The surface of the target that the binder covers is a greasy patch with charges around it. The target is a sulfurtransferase from Bordetella pertussis. Strands around its Leu5, Phe23 and Val69 supply most of the patch, a helix carrying Leu56 and Leu59 borders it, and the loop from Val25 to Leu29 runs alongside. Charged residues such as Arg60 and Asp71 sit near the rim.

Target sequence: MTMTLISAADLTARLDAGGVRVFDVRHDLADHAAGRRAYEQGHIAGARYLDHEAELAALRWMGHERVAVLDGGWQAWTAAGLPTE

The binder is a 63-residue miniprotein. Its first helix lays Leu14 and Leu17 on the target's Val67, while Arg22 hydrogen-bonds to the backbone of the target's Val25 and Leu50. Its second helix sets Leu33 on the target's Thr4, Leu5 and Val69, and Arg30 forms a salt bridge with the target's Asp71.

Starting binder sequence: SPTMRVDLKSPDALIQLAIAARSIGLDELRRYLKRGESTFEVDLRNPKASADGLAFVELASSN

Here is the predicted structure of the unmutated complex.
């Protein structure tokens, strides 16, 4: 079974309950480091920044079974006033 | 190839979604995801300049 979209409210509830991992994939084509800088300036609490070239093998090893996309992305999270680090 | 297959049941799904989000943006990716299909092809020919506000979630099995 695959979840495809998750709301900020539902993601918050799942983070509180545990059993989810959040990956931040923000980027800018003009500046490949901009996504990591944005992550360092603020991200969803507990999120890791995903640099897909370096982390592919680690993700496969971790054995994730389900993937979802946060509906509305970072902007929806911050607009809802939800926890960040 | 000018397209990339995304397979939500694949062990590579998270990376494929990350590449898709970075290439076509969240609004377009949302349209594909709302179709409810587990496999779709993303056109990579006209990448977005930036993808701001994106975050992905992995929902790991508890068992």
């Amino acid at each position: 079974m695959t979840m495809t979209l998750i709301s900020a409210a539902d993601l918050t509830a799942r983070l509180d309950a545990g059993g989810v991992r959040v990956f931040d994939v923000r980027h800018d084509l003009a500046d490949h480091a901009a996504g990591r800088r944005a992550y360092e300036q603020g991200h969803i609490a507990g999120a890791r920044y995903l640099d897909h070239e370096a982390e592919l093998a680690a993700l496969r090893w971790m054995g994730h079974e389900r993937v979802a996309v946060l509906d509305g992305g970072w902007q929806a999270w911050t607009a809802a006033g939800l926890p960040t680090e | 190839s000018p397209t990339m297959r995304v397979d939500l049941k694949s062990p590579d799904a998270l990376i494929q979604l990350a590449i898709a989000a970075r290439s076509i943006g969240l609004d377009e990716l949302r349209r594909y995801l709302k179709r409810g299909e587990s496999t779709f092809e993303v056109d990579l020919r006209n990448p977005k300049a930036s993808a701001d506000g994106l975050a992905f979630v992995e929902l790991a099995s508890s068992n």

Both the structures and the effect of each mutation are inferred by a model that predicts the complex and rates its interface; nothing here is measured.

What does Pro11→Tyr/Leu33→Asn/Leu59→Glu do to binding? In the starting design, binder Leu33 packs on the target's Thr4, Leu5 and Val69. Pro11 only grazes the target's His64, and Leu59 only grazes its Gly19 and Val20.

It is predicted to weaken binding, and by a large margin, so the starting design stands. The model cannot settle where any of the three new side chains lies. One likely reason is that Asn33 puts a polar group where Leu33 met greasy residues, though the three mutations cannot be separated.

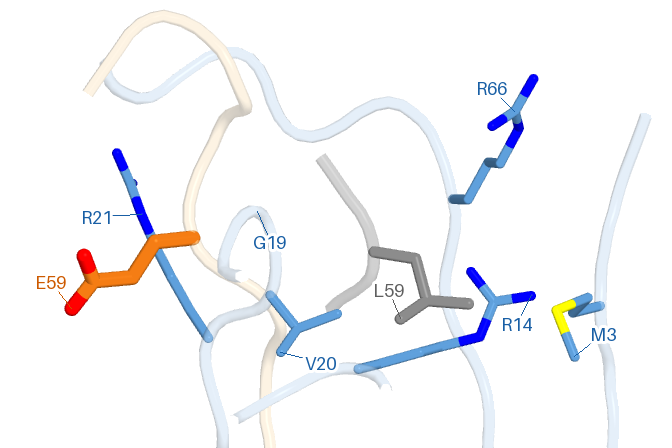
Close-up of Leu59→Glu laid onto the earlier design's pose, with the old side chain gray, the new one orange and target residues, including Arg14, Val20 and Arg66, blue. Here and below, any dashes link polar atoms that lie close in one sampled model; the text goes by what most predictions agree on, which may be fewer bonds.

Now tell me what Ala18→Lys/Arg22→Val/Leu33→Ile does to affinity for the target. Binder Ala18 packs on the target's Val25. Arg22 hydrogen-bonds to the backbone of Val25 and Leu50 and also packs on Val25 and His27. Leu33 covers Thr4, Leu5 and Val69.

The prediction is that it raises affinity, and this candidate becomes the best design so far, carrying all three mutations forward. Lys18 now lies on the target's His27, Val22 on His27 and Leu29, and Ile33 keeps all of Leu33's contacts. Val22 gives up Arg22's hydrogen bonds, but a nonpolar side chain probably suits Leu29. The whole pose also shifts, so no single mutation can claim the gain.

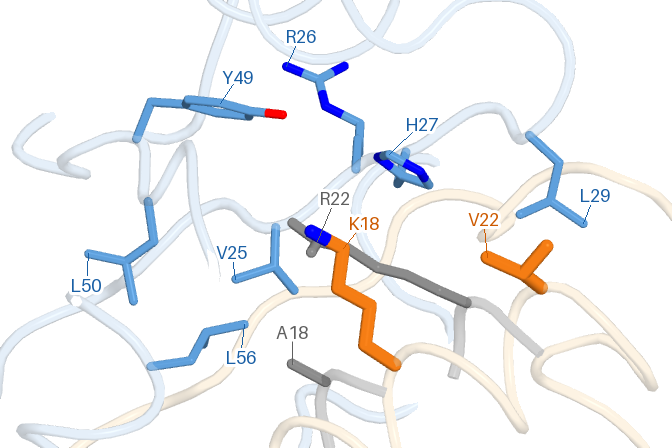
Close-up of Arg22→Val and Ala18→Lys, with the target's Val25, His27, Leu29 and Leu50 among the residues drawn.

Does the Arg30→Lys/Ala55→Trp/Leu59→Ile variant gain or lose affinity for the target? Binder Arg30 packs on the target's Leu5 and pairs its charge with Asp71. Ala55, on the binder's strand, packs on Leu70 and shares a backbone hydrogen bond with it. Leu59 packs on Arg14 and Arg66, with a backbone bond to Arg66.

Neither; predicted affinity is about the same, and the best design so far is kept. Lys30 retains the salt bridge, as its matching charge would suggest, and Ile59 retains Leu59's contacts. Trp55 spreads over much more of the target, including Val22, Ile44 and Trp74, yet this brings no predicted benefit in this combination.

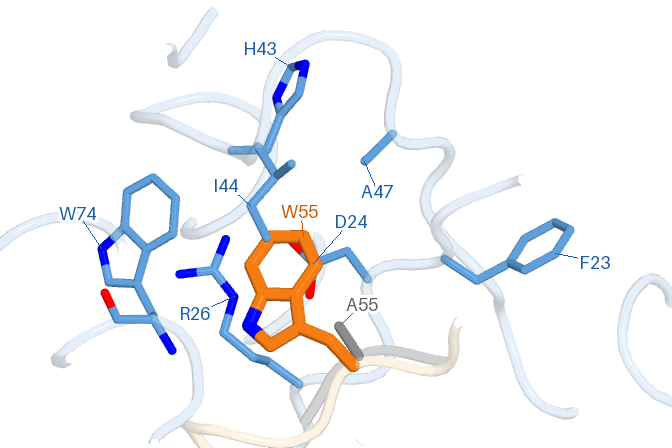
Close-up of Ala55→Trp, with the target's Asp24, Arg26, Ile44 and Trp74 among the residues drawn.

Would swapping the best design so far for the Leu54→Met variant improve our hit against the target? Binder Leu54 sits in the loop just before the strand, where it packs on the target's Val25 and shares a backbone hydrogen bond with it.

No, the model predicts a severe setback, and Leu54 stays. Met54 shows the same packing and the same backbone bond to Val25, so the contacts do not explain the loss.

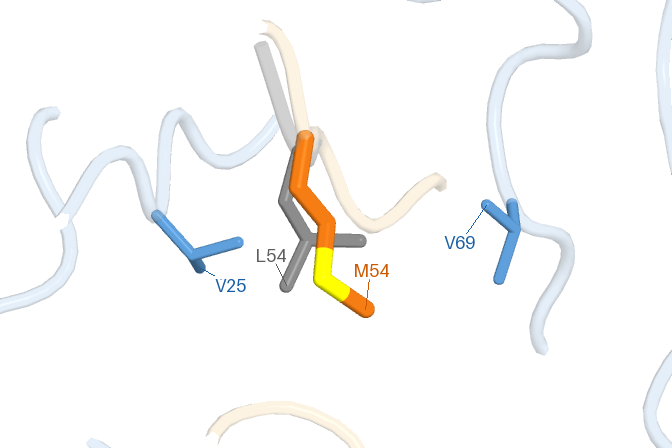
Close-up of Leu54→Met beside the target's Val25 and Val69.

What happens to binding if we go with Glu58→Pro? Binder Glu58 sits in the strand and meets the target's Arg21 in three ways: a backbone hydrogen bond, packing and a salt bridge.

Binding is predicted to get much weaker, so Glu58 remains. The model finds no dependable position for Pro58. Proline fits poorly into paired strands and has no charge to offer Arg21, which probably accounts for the drop.

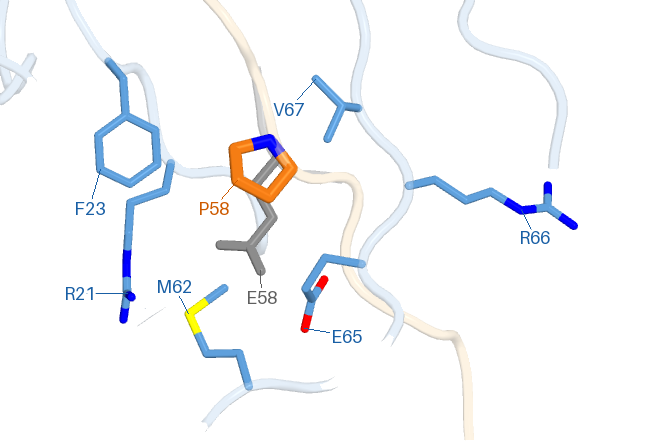
Close-up of Glu58→Pro, with the target's Arg21, Phe23 and Arg66 among the residues drawn.

True or false: Leu54→Ile/Phe56→Val/Glu58→Asp makes the binder a weaker binder of the target. Binder Leu54 packs on the target's Val25. Phe56 packs on Val25, Leu56, Val67 and Val69, and Glu58 holds Arg21 by a salt bridge. All three also form backbone hydrogen bonds, to Val25, Phe23 and Arg21 in turn.

True, by prediction, and much weaker; none of the three is adopted. The backbone partners of residues 54, 56 and 58 become the target's Leu70, Ala68 and Arg66, and Asp58 forms its salt bridge with Arg14 instead. Val56 no longer touches Val25, Leu56, Val67 or Val69, perhaps partly because it is smaller than Phe. Which mutation moves the strand is unknown.

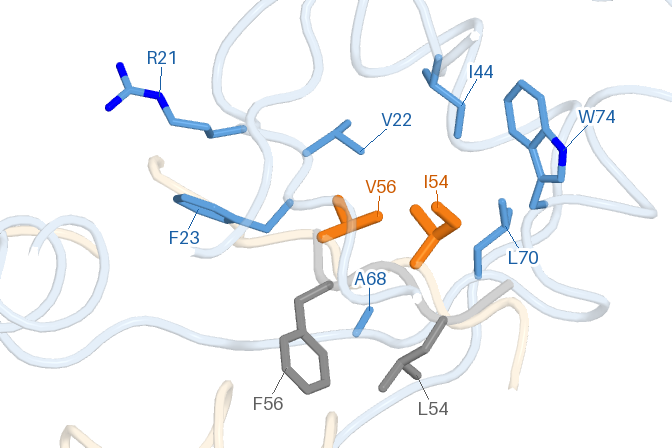
Close-up of Phe56→Val and Leu54→Ile, with the target's Phe23, Ile44, Ala68 and Leu70 among the residues drawn.

What does Lys18→Tyr do to binding? Binder Lys18, on the first helix, packs on the target's His27.

It is predicted to weaken binding greatly, so Lys18 is retained. Yet Tyr18 touches more of the target: it packs on His27, His52, Glu55, Leu56 and Leu59 and hydrogen-bonds to His52 and Glu55. Meanwhile, binder Ile33 loses its packing on Thr4 and Val69. The bulky ring may win its contacts at the expense of the second helix, though that is only a guess.

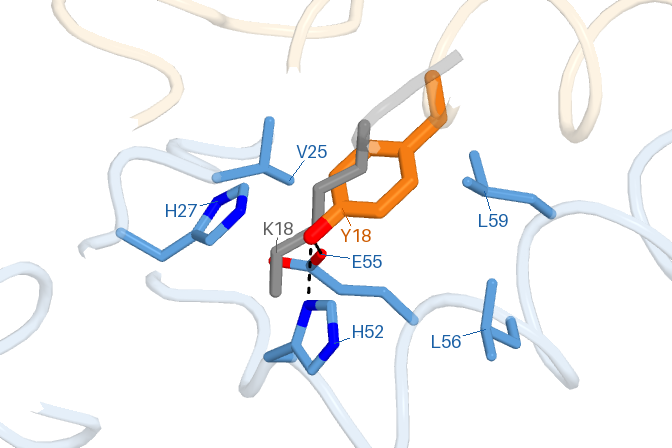
Close-up of Lys18→Tyr, with the target's His27, His52, Glu55 and Leu59 among the residues drawn.

Next, tell me what Ala55→Met does to affinity for the target. Binder Ala55 packs only on the target's Leu70, which it also holds by a backbone hydrogen bond.

It is predicted to raise affinity, and Met55 is carried forward in the new best design so far. Met55 keeps the backbone bond and reaches Asp24, Arg26, Ile44 and Trp74 as well as Leu70. A longer nonpolar side chain probably covers greasy surface that Ala cannot reach. Trp55 reached these residues too without a gain, but it came with two other mutations.

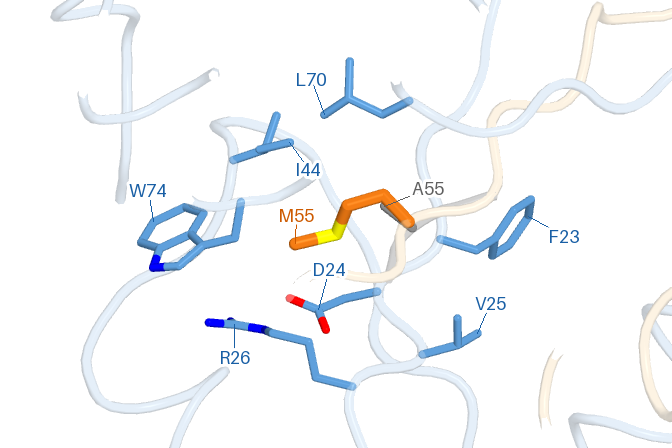
Close-up of Ala55→Met, with the target's Asp24, Ile44, Leu70 and Trp74 among the residues drawn.

Does the Leu59→Phe variant gain or lose affinity for the target? Binder Leu59, near the end of the strand, packs on the target's Arg14 and has a backbone hydrogen bond with Arg66.

Neither, by prediction; affinity is about the same and Leu59 stays. Phe59 keeps both contacts and adds packing on Ile6, Val20, Arg66 and Ala68. The larger ring finds more to touch, but the model sees no net benefit.

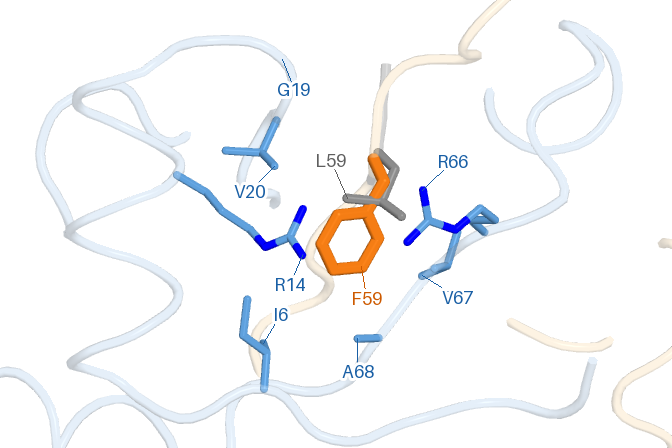
Close-up of Leu59→Phe, with the target's Ile6, Arg14, Val20 and Arg66 among the residues drawn.

Would swapping the best design so far for the Ser50→Tyr variant improve our hit against the target? Binder Ser50 lies in the loop before the strand and packs on the target's Asp28.

No, it is predicted to be a lateral change, so Ser50 is kept. Tyr50 packs on Asp28 and on nothing new, which fits the flat result.

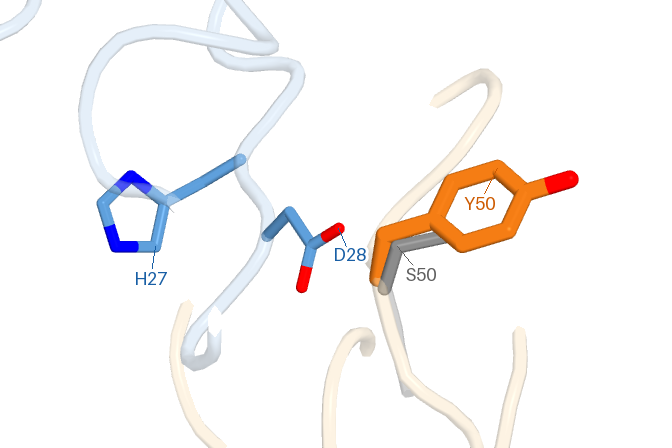
Close-up of Ser50→Tyr beside the target's His27 and Asp28.

What happens to binding if we go with Ser10→Asp? Binder Ser10 is in the loop ahead of the first helix and only brushes the target's His64.

Nothing much; predicted binding is roughly unchanged, and Ser10 remains. Residue 10 now hydrogen-bonds to His64 through its backbone. The acidic side chain itself makes no listed contact, which may be why it matters so little.

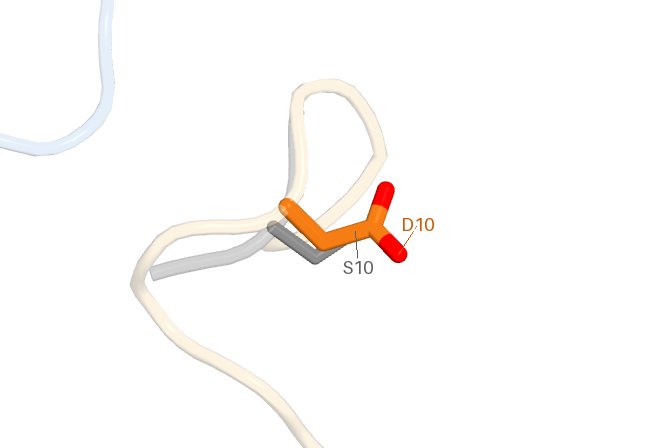
Close-up of Ser10→Asp, with no target residue close enough to be drawn.

True or false: Ser10→Asn/Leu14→Val/Ala60→Gly makes the binder a weaker binder of the target. Binder Ser10 barely meets His64, Leu14 packs on the target's Leu59 and Val67, and Ala60 shares a backbone hydrogen bond with Gly19.

True, it is predicted to be weaker, and the best design so far is unchanged. Gly60 keeps its backbone bond, and Asn10 has no steady contact. Val14 still packs on Leu59 but loses Val67, as a shorter side chain might. That is a plausible cause, not an isolated one.

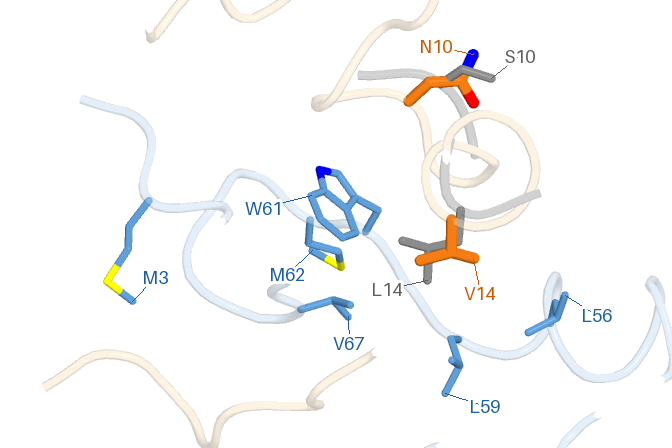
Close-up of Leu14→Val and Ser10→Asn, with the target's Met3, Leu59 and Val67 among the residues drawn.

What does Ala13→Thr/Leu26→Phe/Lys34→Gln do to binding? Binder Ala13 packs on the target's His64, Leu26 scarcely reaches Gly72 and Gly73, and Lys34 packs on Leu5.

It is predicted to weaken binding, so all three original residues stay. Phe26 gains packing on Val69, Gly72 and Gly73, but Thr13 loses His64 and Gln34 only skims Leu5. The losses at 13 and 34 may outweigh the gain at 26, though the trio cannot be untangled.

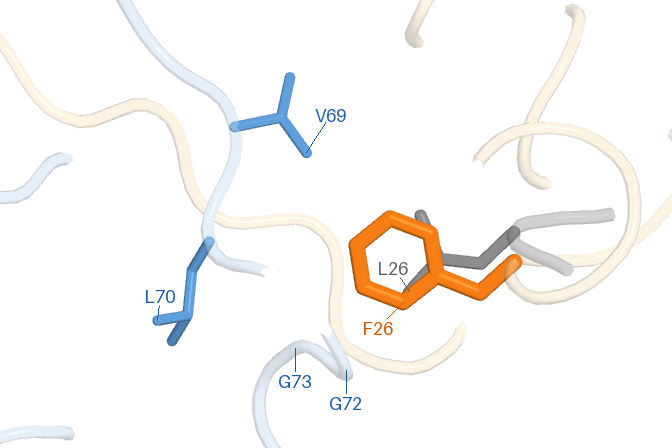
Close-up of Leu26→Phe, with the target's Val69, Leu70, Gly72 and Gly73 drawn.

Now tell me what Lys18→Tyr/Phe56→Ser/Val57→Leu does to affinity for the target. Binder Lys18 packs on the target's His27 and forms a salt bridge with Glu55. Phe56 packs on Val25, Leu59, Val67 and Val69, and Val57 on Ile6, Leu11 and Val20. The two strand residues also pair by backbone with Phe23 and Ala68.

It is predicted to lower affinity sharply, and nothing is adopted. None of the three new residues settles into a reliable position. Ser56 puts a small polar group where a large aromatic ring met greasy residues, a likely contributor. Tyr18 was also predicted to be harmful alone, so the blame cannot be divided.

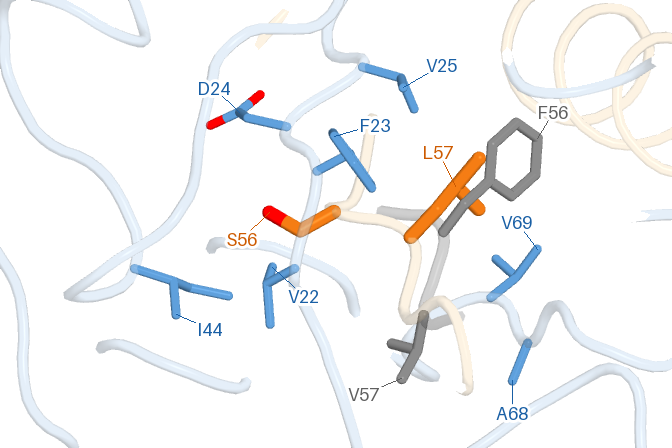
Close-up of Val57→Leu and Phe56→Ser, with the target's Phe23, Val25, Ala68 and Val69 among the residues drawn.

Does the Arg30→Tyr variant gain or lose affinity for the target? Binder Arg30, on the second helix, packs on the target's Asp71 and forms a salt bridge with it.

It is predicted to gain affinity, and Tyr30 joins the best design so far. Tyr30 gives up the salt bridge, packs on Leu5, Val69 and Gly72, and hydrogen-bonds to the backbone of Gly73. An aromatic side chain with one polar group probably suits this mix of greasy surface and exposed backbone better than a full charge does.

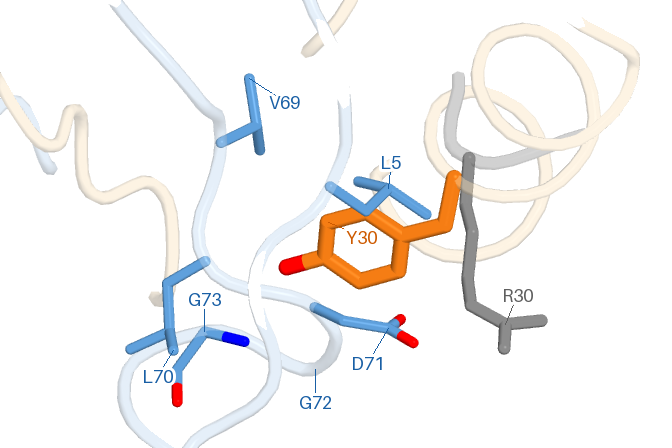
Close-up of Arg30→Tyr, with the target's Leu5, Val69, Asp71 and Gly73 among the residues drawn.

Would swapping the best design so far for the Leu59→Met variant improve our hit against the target? Binder Leu59 packs on the target's Arg14, Val20 and Arg66 and keeps its backbone hydrogen bond with Arg66.

No, it is predicted to be a lateral change, and Leu59 stays. Met59 holds Arg14 and the backbone bond but loses the packing on Val20 and Arg66. Both side chains are nonpolar and similar in size, which may be why so little changes.

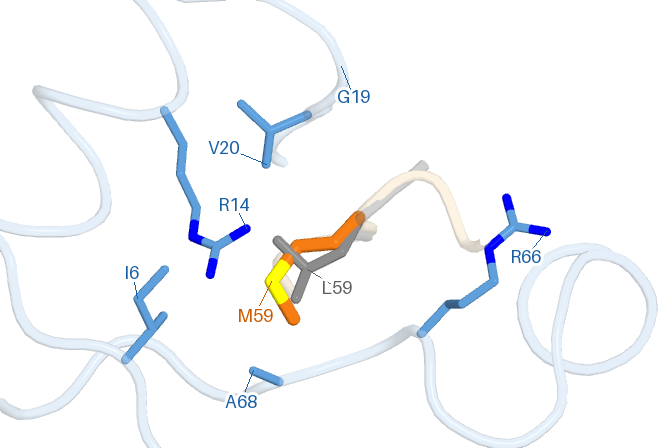
Close-up of Leu59→Met, with the target's Arg14, Val20 and Arg66 among the residues drawn.

The overall best is therefore the starting design with Ala18→Lys, Arg22→Val, Arg30→Tyr, Leu33→Ile and Ala55→Met. It is predicted to be far better than the start, with a confidently modelled interface in which binder Lys34 now forms a salt bridge with the target's Asp71.

Final binder sequence: SPTMRVDLKSPDALIQLKIAAVSIGLDELYRYIKRGESTFEVDLRNPKASADGLMFVELASSN

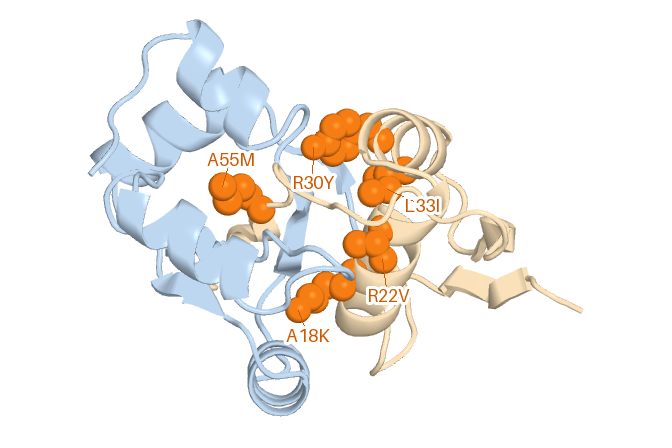
The whole final complex, with the target pale blue, the binder pale orange and the side chains that differ from the start shown as orange spheres.

What does this target want from a binder? The predictions favor a strand, binder residues 55 to 59, that pairs by backbone with the target's Arg21, Phe23, Arg66, Ala68 and Leu70. Within it, position 55 favors a long nonpolar side chain such as Met. Position 58 favors Glu opposite Arg21, and Pro there is best avoided. Position 59 accepts Leu, Phe or Met equally, and probably Ile; Glu failed there, but only in company. Phe56 looks worth keeping, since both combinations that replaced it fared badly. Just before the strand, Leu54 should stay, even though the contacts do not say why Met fails.

On the helices, position 30 favors Tyr over Arg, and position 18 favors Lys over Tyr. Val22 and Ile33 arrived together with Lys18, so their separate worth is unproven, but nonpolar side chains fit their surroundings. Leu14, Ala13 and Lys34 are sensibly left alone, with the same doubt. Positions 10 and 50 offer little: Asp and Tyr there change almost nothing. More contacts alone are no guide, as Tyr18 and Phe59 both show.